The target was an Apple domain-containing protein from Scleractinia.

Target sequence: MLWIFRYFLACVSFTNLVTAEDQCRIEINIRGMALKGFVFKRMTVTAPHNCDFLCEREISCQSYNFNRKEQICELNNRTKDARPENFRSDPAWFYIRRLNGRAPLGSIPELPARSCREIKASEGKDTVSNKYWLDPSGTGKAVLVYCDMNLEGKSSLRHR

Starting binder sequence: MSKAEKLQLEFIEKLQELTANGASIEELRALGDEYNAKGGSAIPIEEDNKIIFPVFALRPIKQ

Co-folded model of the target and the binder:
């Protein structure tokens, strides 16, 4: 299937830049799981590669849920890493992380994060400190801040 | 949630509200001053007539 083949080709293409272990660690589809509560678009499709294509066309798409029996594609604006508490068992579903062209969480105003901590969870140990878009109350009106990712367990509150 | 996390969240929510309502740079500075007076530490960066506040990825203290 071309969808699975794309994942393996992407792994091979990057072996020259990083260790083979790090570069070949791709997230394939995860059967029997779905990310709940972050679906921003839902439609019917005939195959998983149609869902992958639809996700790649959406700037805010981070992952998708796919139901093969019902042929339903659900586009998520989060990954399971950002919201592990919402990554739940659902036997009819598959979960797939976007691989190509995924914007880091909070890097564009269309994809605001709830907090700097959510961004670090979503993007991992190599998350850089930078300007990010936040929407902590979910109002739809993001604000640009500078997230400092290097201070674990530290407080910036010195004047108390 | 720690006191520092609660204070920072409150600040960001107010910043978000003021920005959405078209607050002036002076109003945003005043919000930052209030936050810093309450024990925050957010020295703003001003560029191109915009103001950007630092925010920290604070973690809860737990075992």
């Amino acid at each position: 299937m071309l969808w699975i083949f794309r994942y393996f080709l992407a792994c091979v293409s990057f072996t020259n830049l990083v260790t083979a272990e790090d570069q070949c660690r791709i997230e394939i589809n995860i059967r029997g799981m779905a990310l709940k509560g972050f679906v921003f678009k839902r439609m019917t499709v005939t195959a998983p590669h149609n869902c992958d294509f639809l996700c790649e066309r959406e700037i805010s798409c981070q992952s998708y849920n796919f139901n093969r029996k019902e042929q339903i594609c659900e586009l998520n604006n989060r990954t399971k890493d950002a919201r592990p508490e919402n990554f739940r068992s659902d036997p009819a579903w598959f979960y797939i992380r976007r691989l190509n062209g995924r914007a880091p969480l909070g890097s564009i105003p269309e994809l605001p994060a709830r907090s700097c901590r959510e961004i670090k969870a979503s993007e991992g140990k190599d998350t850089v400190s930078n300007k990010y878009w936040l929407d902590p109350s979910g109002t739809g009106k993001a604000v640009l801040v500078y997230c400092d990712m290097n201070l674990e367990g530290k407080s910036s509150l010195r004047h108390r | 949630m720690s006191k520092a996390e609660k204070l920072q969240l409150e600040f960001i929510e107010k910043l978000q509200e003021l920005t959405a309502n078209g607050a002036s740079i002076e109003e945003l500075r005043a919000l930052g001053d209030e936050y810093n007076a309450k024990g925050g530490s957010a020295i703003p960066i001003e560029e191109d007539n915009k103001i950007i506040f630092p925010v920290f990825a604070l973690r809860p203290i737990k075992q």

All structures and effects described here were computed by a predictive model, not measured.

The first variant carried P54K in the binder's second strand, where proline had only grazed the target's Tyr146. Per the model, it probably impaired recognition of the target, so the starting design remained the current lead. The variant could not be placed reliably on the target, leaving the cause unclear.

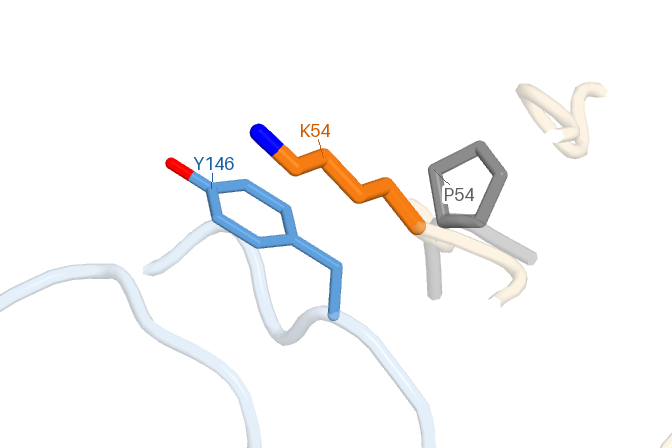
P54K overlaid on the earlier pose near target Tyr146, with the old side chain gray, the new one orange and target residues blue. Each close-up shows one of several predicted models, with close polar atoms joined by dashes; only those that persist from model to model count as bonds in the text.

A20P replaced a first-helix alanine that rested against the target's Lys141. It left a weaker predicted binder and was dropped. No dependable pose emerged, possibly because proline, lacking a backbone amide hydrogen, disturbed the helix.

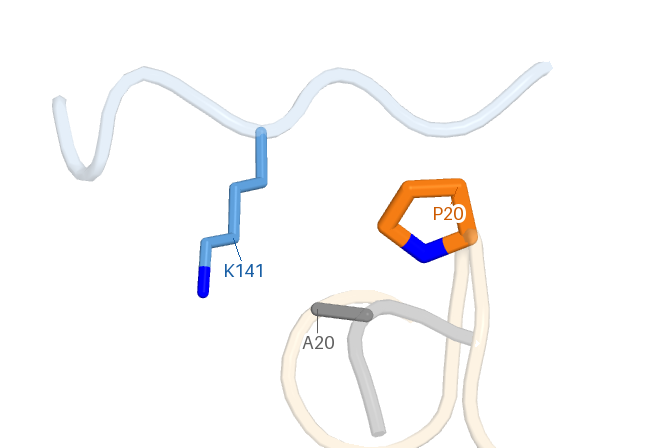
A20P overlaid on the earlier pose, beside target Lys141.

A4W and Q16D changed the same helix. Ala4 had no steady partner, whereas Gln16 hydrogen-bonded to the target's Asp135, Thr139 and Lys141 backbone. The predicted change in binding was a decrease, and neither mutation was kept. The complex became uncertain. A short, negative side chain may have suited Asp135 poorly, although the tryptophan could also have contributed.

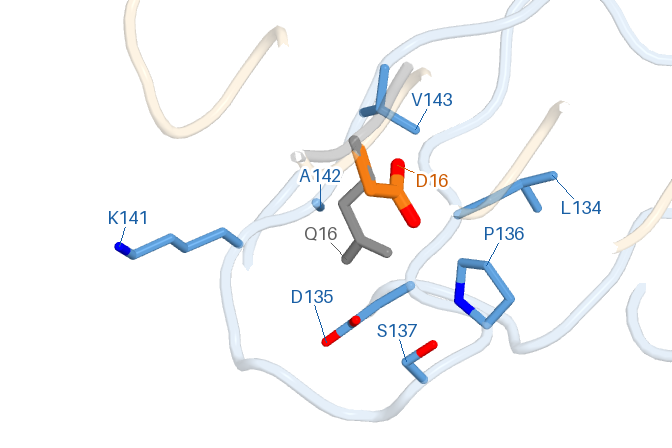
Q16D overlaid on the earlier pose, near target Asp135, Lys141 and Val143.

E13I, also in the first helix, removed a glutamate that lay against the target's Pro136 and hydrogen-bonded to its Ser137. Predicted affinity turned out higher, making this the current lead. Ile13 kept the Pro136 contact, and the binder's Gln16 now reached both target residues, though contacts with target Leu134 and Glu152 were lost elsewhere. A nonpolar side chain probably matched the proline ring better.

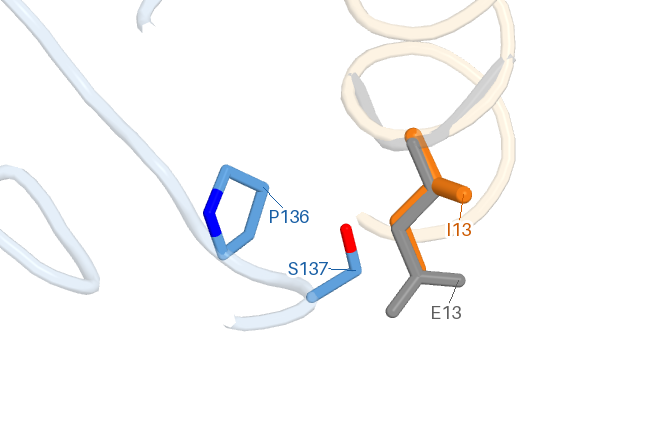
E13I beside target Pro136 and Ser137.

A57K and P60I altered the loop after the second strand. Ala57 had brushed the target's Cys116, Arg117, Asp148 and Leu151, while Pro60 leaned on Arg117. Modelled affinity stood far below that of the current lead. With no trustworthy pose, crowding by lysine and the loss of proline's rigidity both remained possible causes.

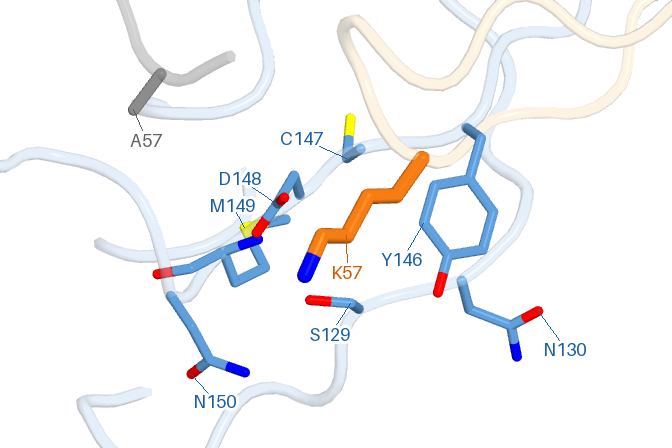
A57K overlaid on the earlier pose, near target Cys147, Asp148 and Met149.

Q16T came with the loop mutation G39E. Gln16 had hydrogen-bonded to the target's Asp135, Ser137, Thr139 and Lys141 backbone, while Gly39 scarcely reached its Arg160. The model suggested severely impaired recognition, and the pair was discarded. The binder's placement was unresolved. Threonine may have been too short for those bonds, though its effect was not isolated.

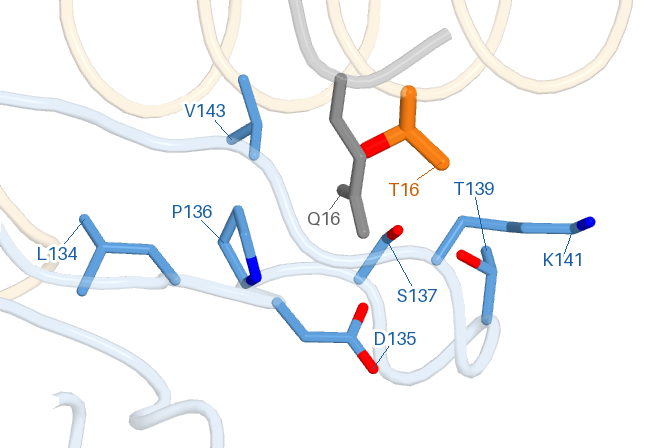
Q16T overlaid on the earlier pose, near target Asp135, Ser137, Thr139 and Lys141.

F56K replaced a second-strand phenylalanine that sat against the target's Asp148. It produced a much stronger predicted binder, which became the current lead. Lys56 made only glancing contact with target Cys116 and Asp148, so packing did not explain the gain. A positive charge plausibly suited the acidic neighbor better than an aromatic ring had.

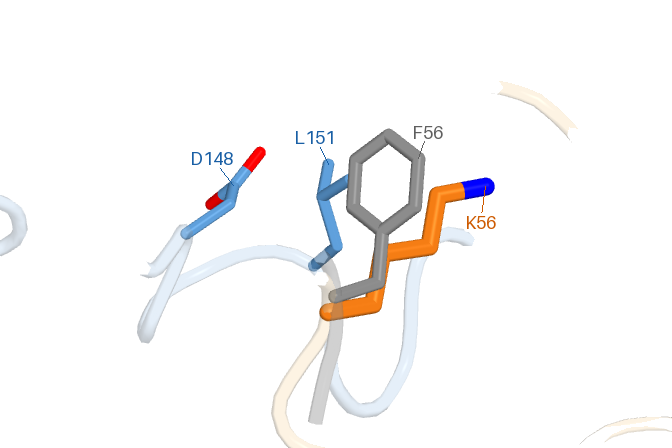
F56K beside target Asp148 and Leu151.

K56I then exchanged that lysine, loosely touching target Cys116 and Asp148, for isoleucine. The computed result was a large decrease in binding, so lysine stayed. Ile56 only skimmed Asp148, and the binder's Pro60 lost contact with target Arg117. With two nonpolar residues trailing lysine, charge looked like the important property here.

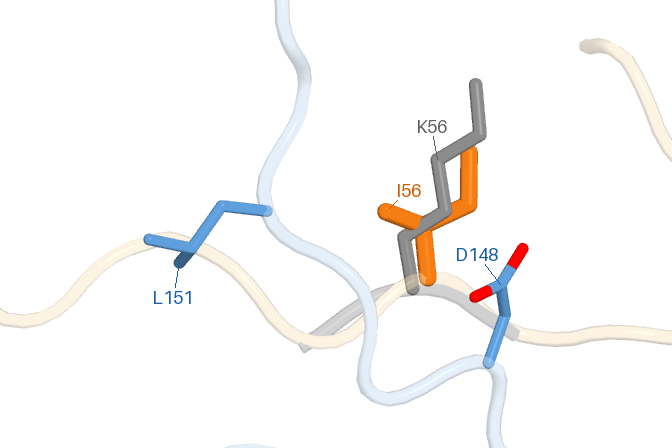
K56I beside target Asp148 and Leu151.

Q16Y put tyrosine in place of the helix glutamine that bonded to the target's Asp135 loop and touched its Val143. Predicted affinity turned out far lower, and glutamine was retained. The model found no convincing arrangement, perhaps because a bulky ring could not reproduce the amide's hydrogen bonds.

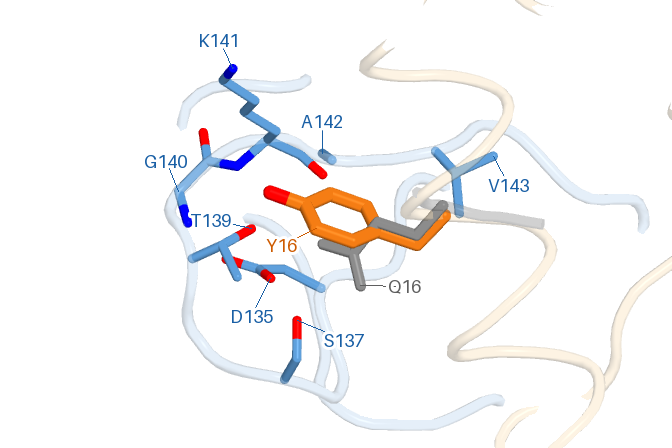
Q16Y overlaid on the earlier pose, near target Asp135, Ser137, Thr139 and Val143.

Q16L and A57M changed that same glutamine along with the loop alanine, which now nestled against target Cys116 and Met149 and shared a backbone hydrogen bond with Asp148. Computed affinity fell far below that of the current lead. No reliable complex was available to separate the effects. Leucine's side chain could not hydrogen-bond, and methionine may have been too large.

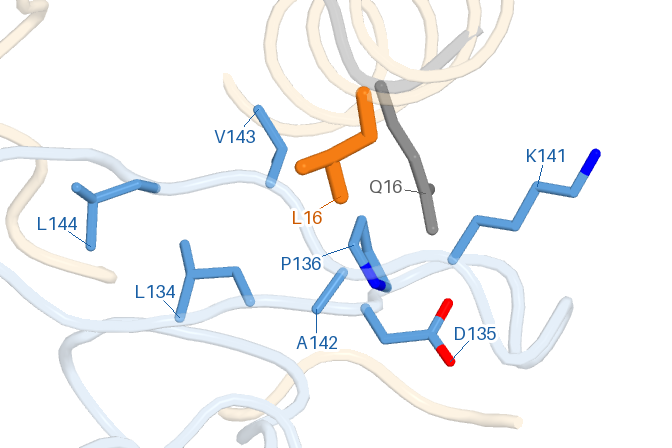
Q16L overlaid on the earlier pose, near target Asp135, Lys141 and Val143.

I13W enlarged the helix residue resting on the target's Pro136. According to the model, recognition probably suffered greatly, and Ile13 stayed. Tryptophan covered both Pro136 and neighboring Ser137, so the contacts offered no clear explanation. Its broad ring may simply have fitted this loop less well.

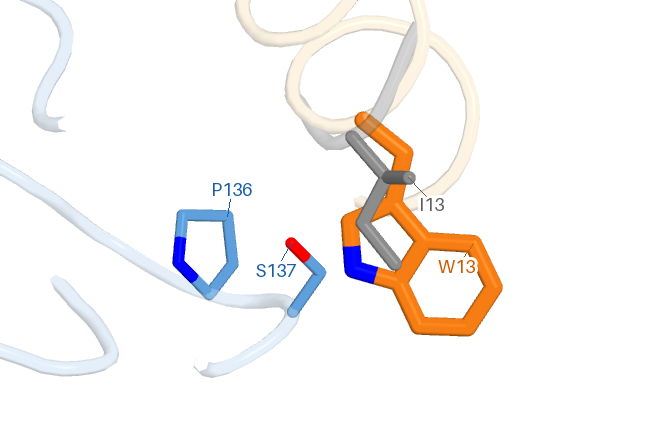
I13W beside target Pro136 and Ser137.

I13R swapped the same isoleucine on target Pro136 for a long, charged residue. This left a weaker predicted binder and was set aside. Arginine only brushed Pro136 and Ser137, suggesting that useful nonpolar packing had been lost.

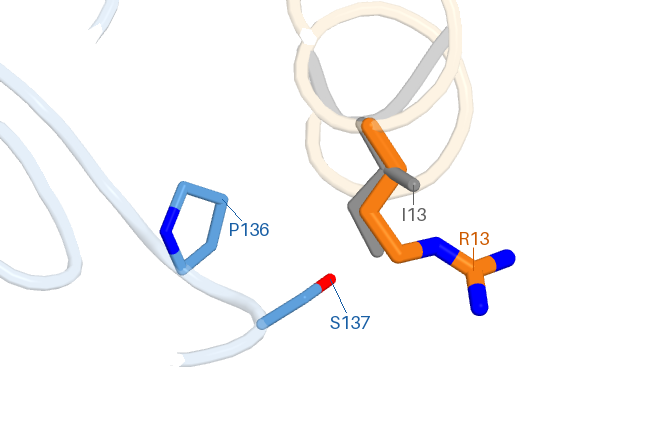
I13R beside target Pro136 and Ser137.

L58A trimmed a loop leucine that had marginal contact with the target's Arg117. The predicted change in binding was an increase, and the variant became the current lead. Ala58 settled against target Leu151, while the binder's Gln16 and Thr19 gained contacts with target Pro136 and Val143, respectively. Although the binder's Pro60 left Arg117, shedding bulk may have improved the overall fit.

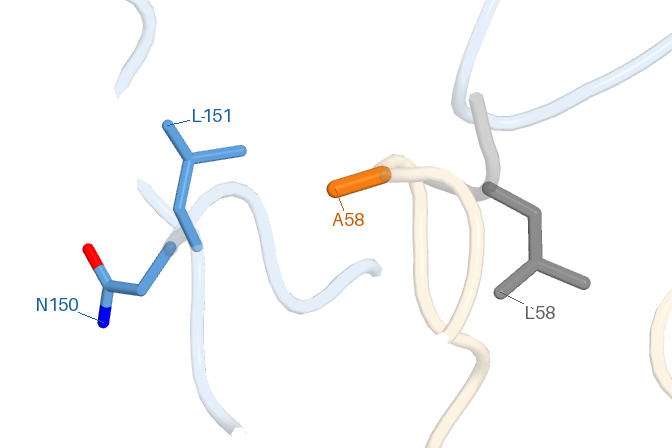
L58A beside target Asn150 and Leu151.

I13R was then tried with Ala58 in place, again replacing the isoleucine on target Pro136. Modelled affinity turned out far lower, and the current lead held. This time arginine did lie against Pro136, so lost contact could not be the whole explanation. Its charge or flexibility may have been unfavorable there.

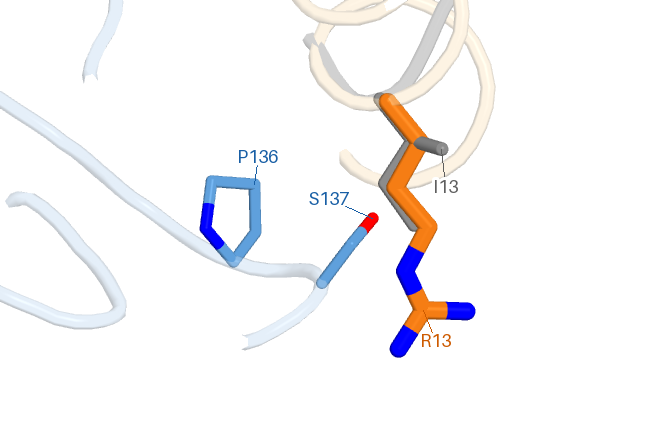
I13R beside the target's Pro136 and Ser137.

P54K was next paired with R59D. The strand's Pro54 had lightly touched target Tyr146, and the loop's Arg59 had grazed target Arg117. Predicted affinity stood above that of the current lead, and both mutations were carried forward. Lys54 lay against target Tyr146 and Asp148, and Asp59 met Leu151. The first helix gained packing against target Arg114, Arg117 and Pro136, while some contacts lapsed, including the bond from binder Gln16 to target Thr139. Removing a positive charge near Arg117 may have helped. However, P54K alone had been tested only in the starting design, so neither mutation could take sole credit.

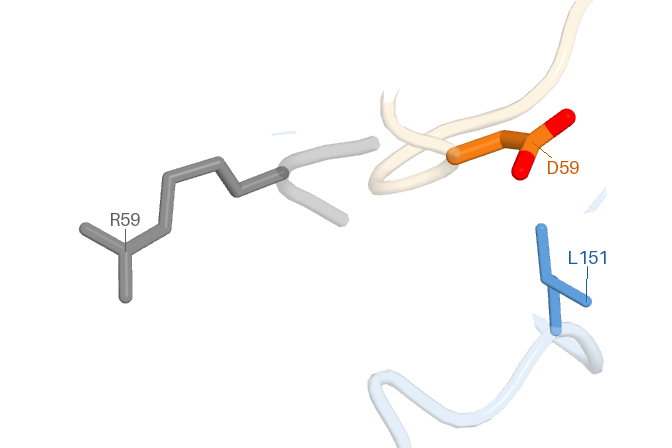
R59D near target Leu151, with the old binder overlaid on the new pose.

K54Y and A57D replaced the strand lysine on target Tyr146 and Asp148 and the loop alanine on target Cys116 and Met149. Per the model, they probably impaired recognition, and neither was adopted. Tyr54 retained only Tyr146. Asp57 formed a salt bridge with target Arg117 but gave up alanine's packing and its backbone bond to Asp148. Losses at either position could have outweighed the new charge pair.

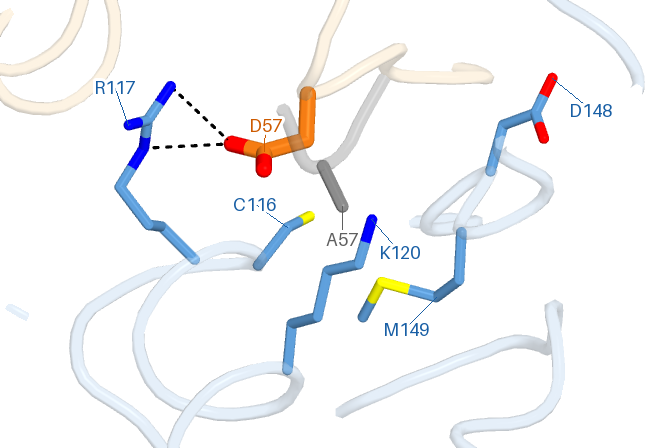
A57D among target Cys116, Arg117, Asp148 and Met149.

I52A shortened a second-strand isoleucine that contacted the target's Lys131, Leu144 and Val145. It left a weaker predicted binder and was not kept. Alanine managed only a faint touch on Leu144, probably because it was too small to cover this largely nonpolar patch.

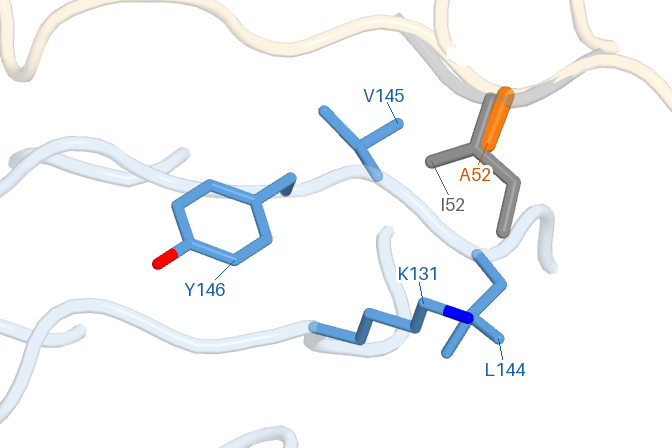
I52A among target Lys131, Leu144, Val145 and Tyr146.

The best design overall combined E13I, P54K, F56K, L58A and R59D. It had a confidently modelled interface and was predicted to bind far better than the starting design.

Final binder sequence: MSKAEKLQLEFIIKLQELTANGASIEELRALGDEYNAKGGSAIPIEEDNKIIFKVKAADPIKQ

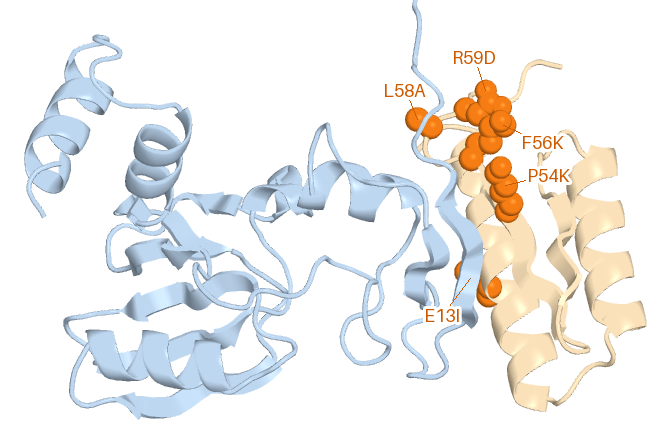
The whole final complex, with the target pale blue, the binder pale orange and side chains that differ from the start as orange spheres.

The predictions favored a binder that held this target with a helix and a strand. On the helix, they preferred a medium-sized nonpolar residue, isoleucine, at position 13 against target Pro136, and glutamine at 16 to hydrogen-bond with the surrounding loop. Every variant lacking Gln16 fared worse, as did those with a charge or tryptophan at 13, or proline at 20.

On the strand, the binder's Phe53 and Val55, followed by loop residue Ala57, paired backbone to backbone with target Tyr146 and Asp148. Around that pairing, the model favored a substantial hydrophobic side chain at 52 and lysine over nonpolar residues at 56, where the final design formed a salt bridge with Asp148. Small residues appeared to suit 57 and 58, although larger ones at 57 were tested only alongside other mutations. Lys54 and Asp59 were supported only as a pair.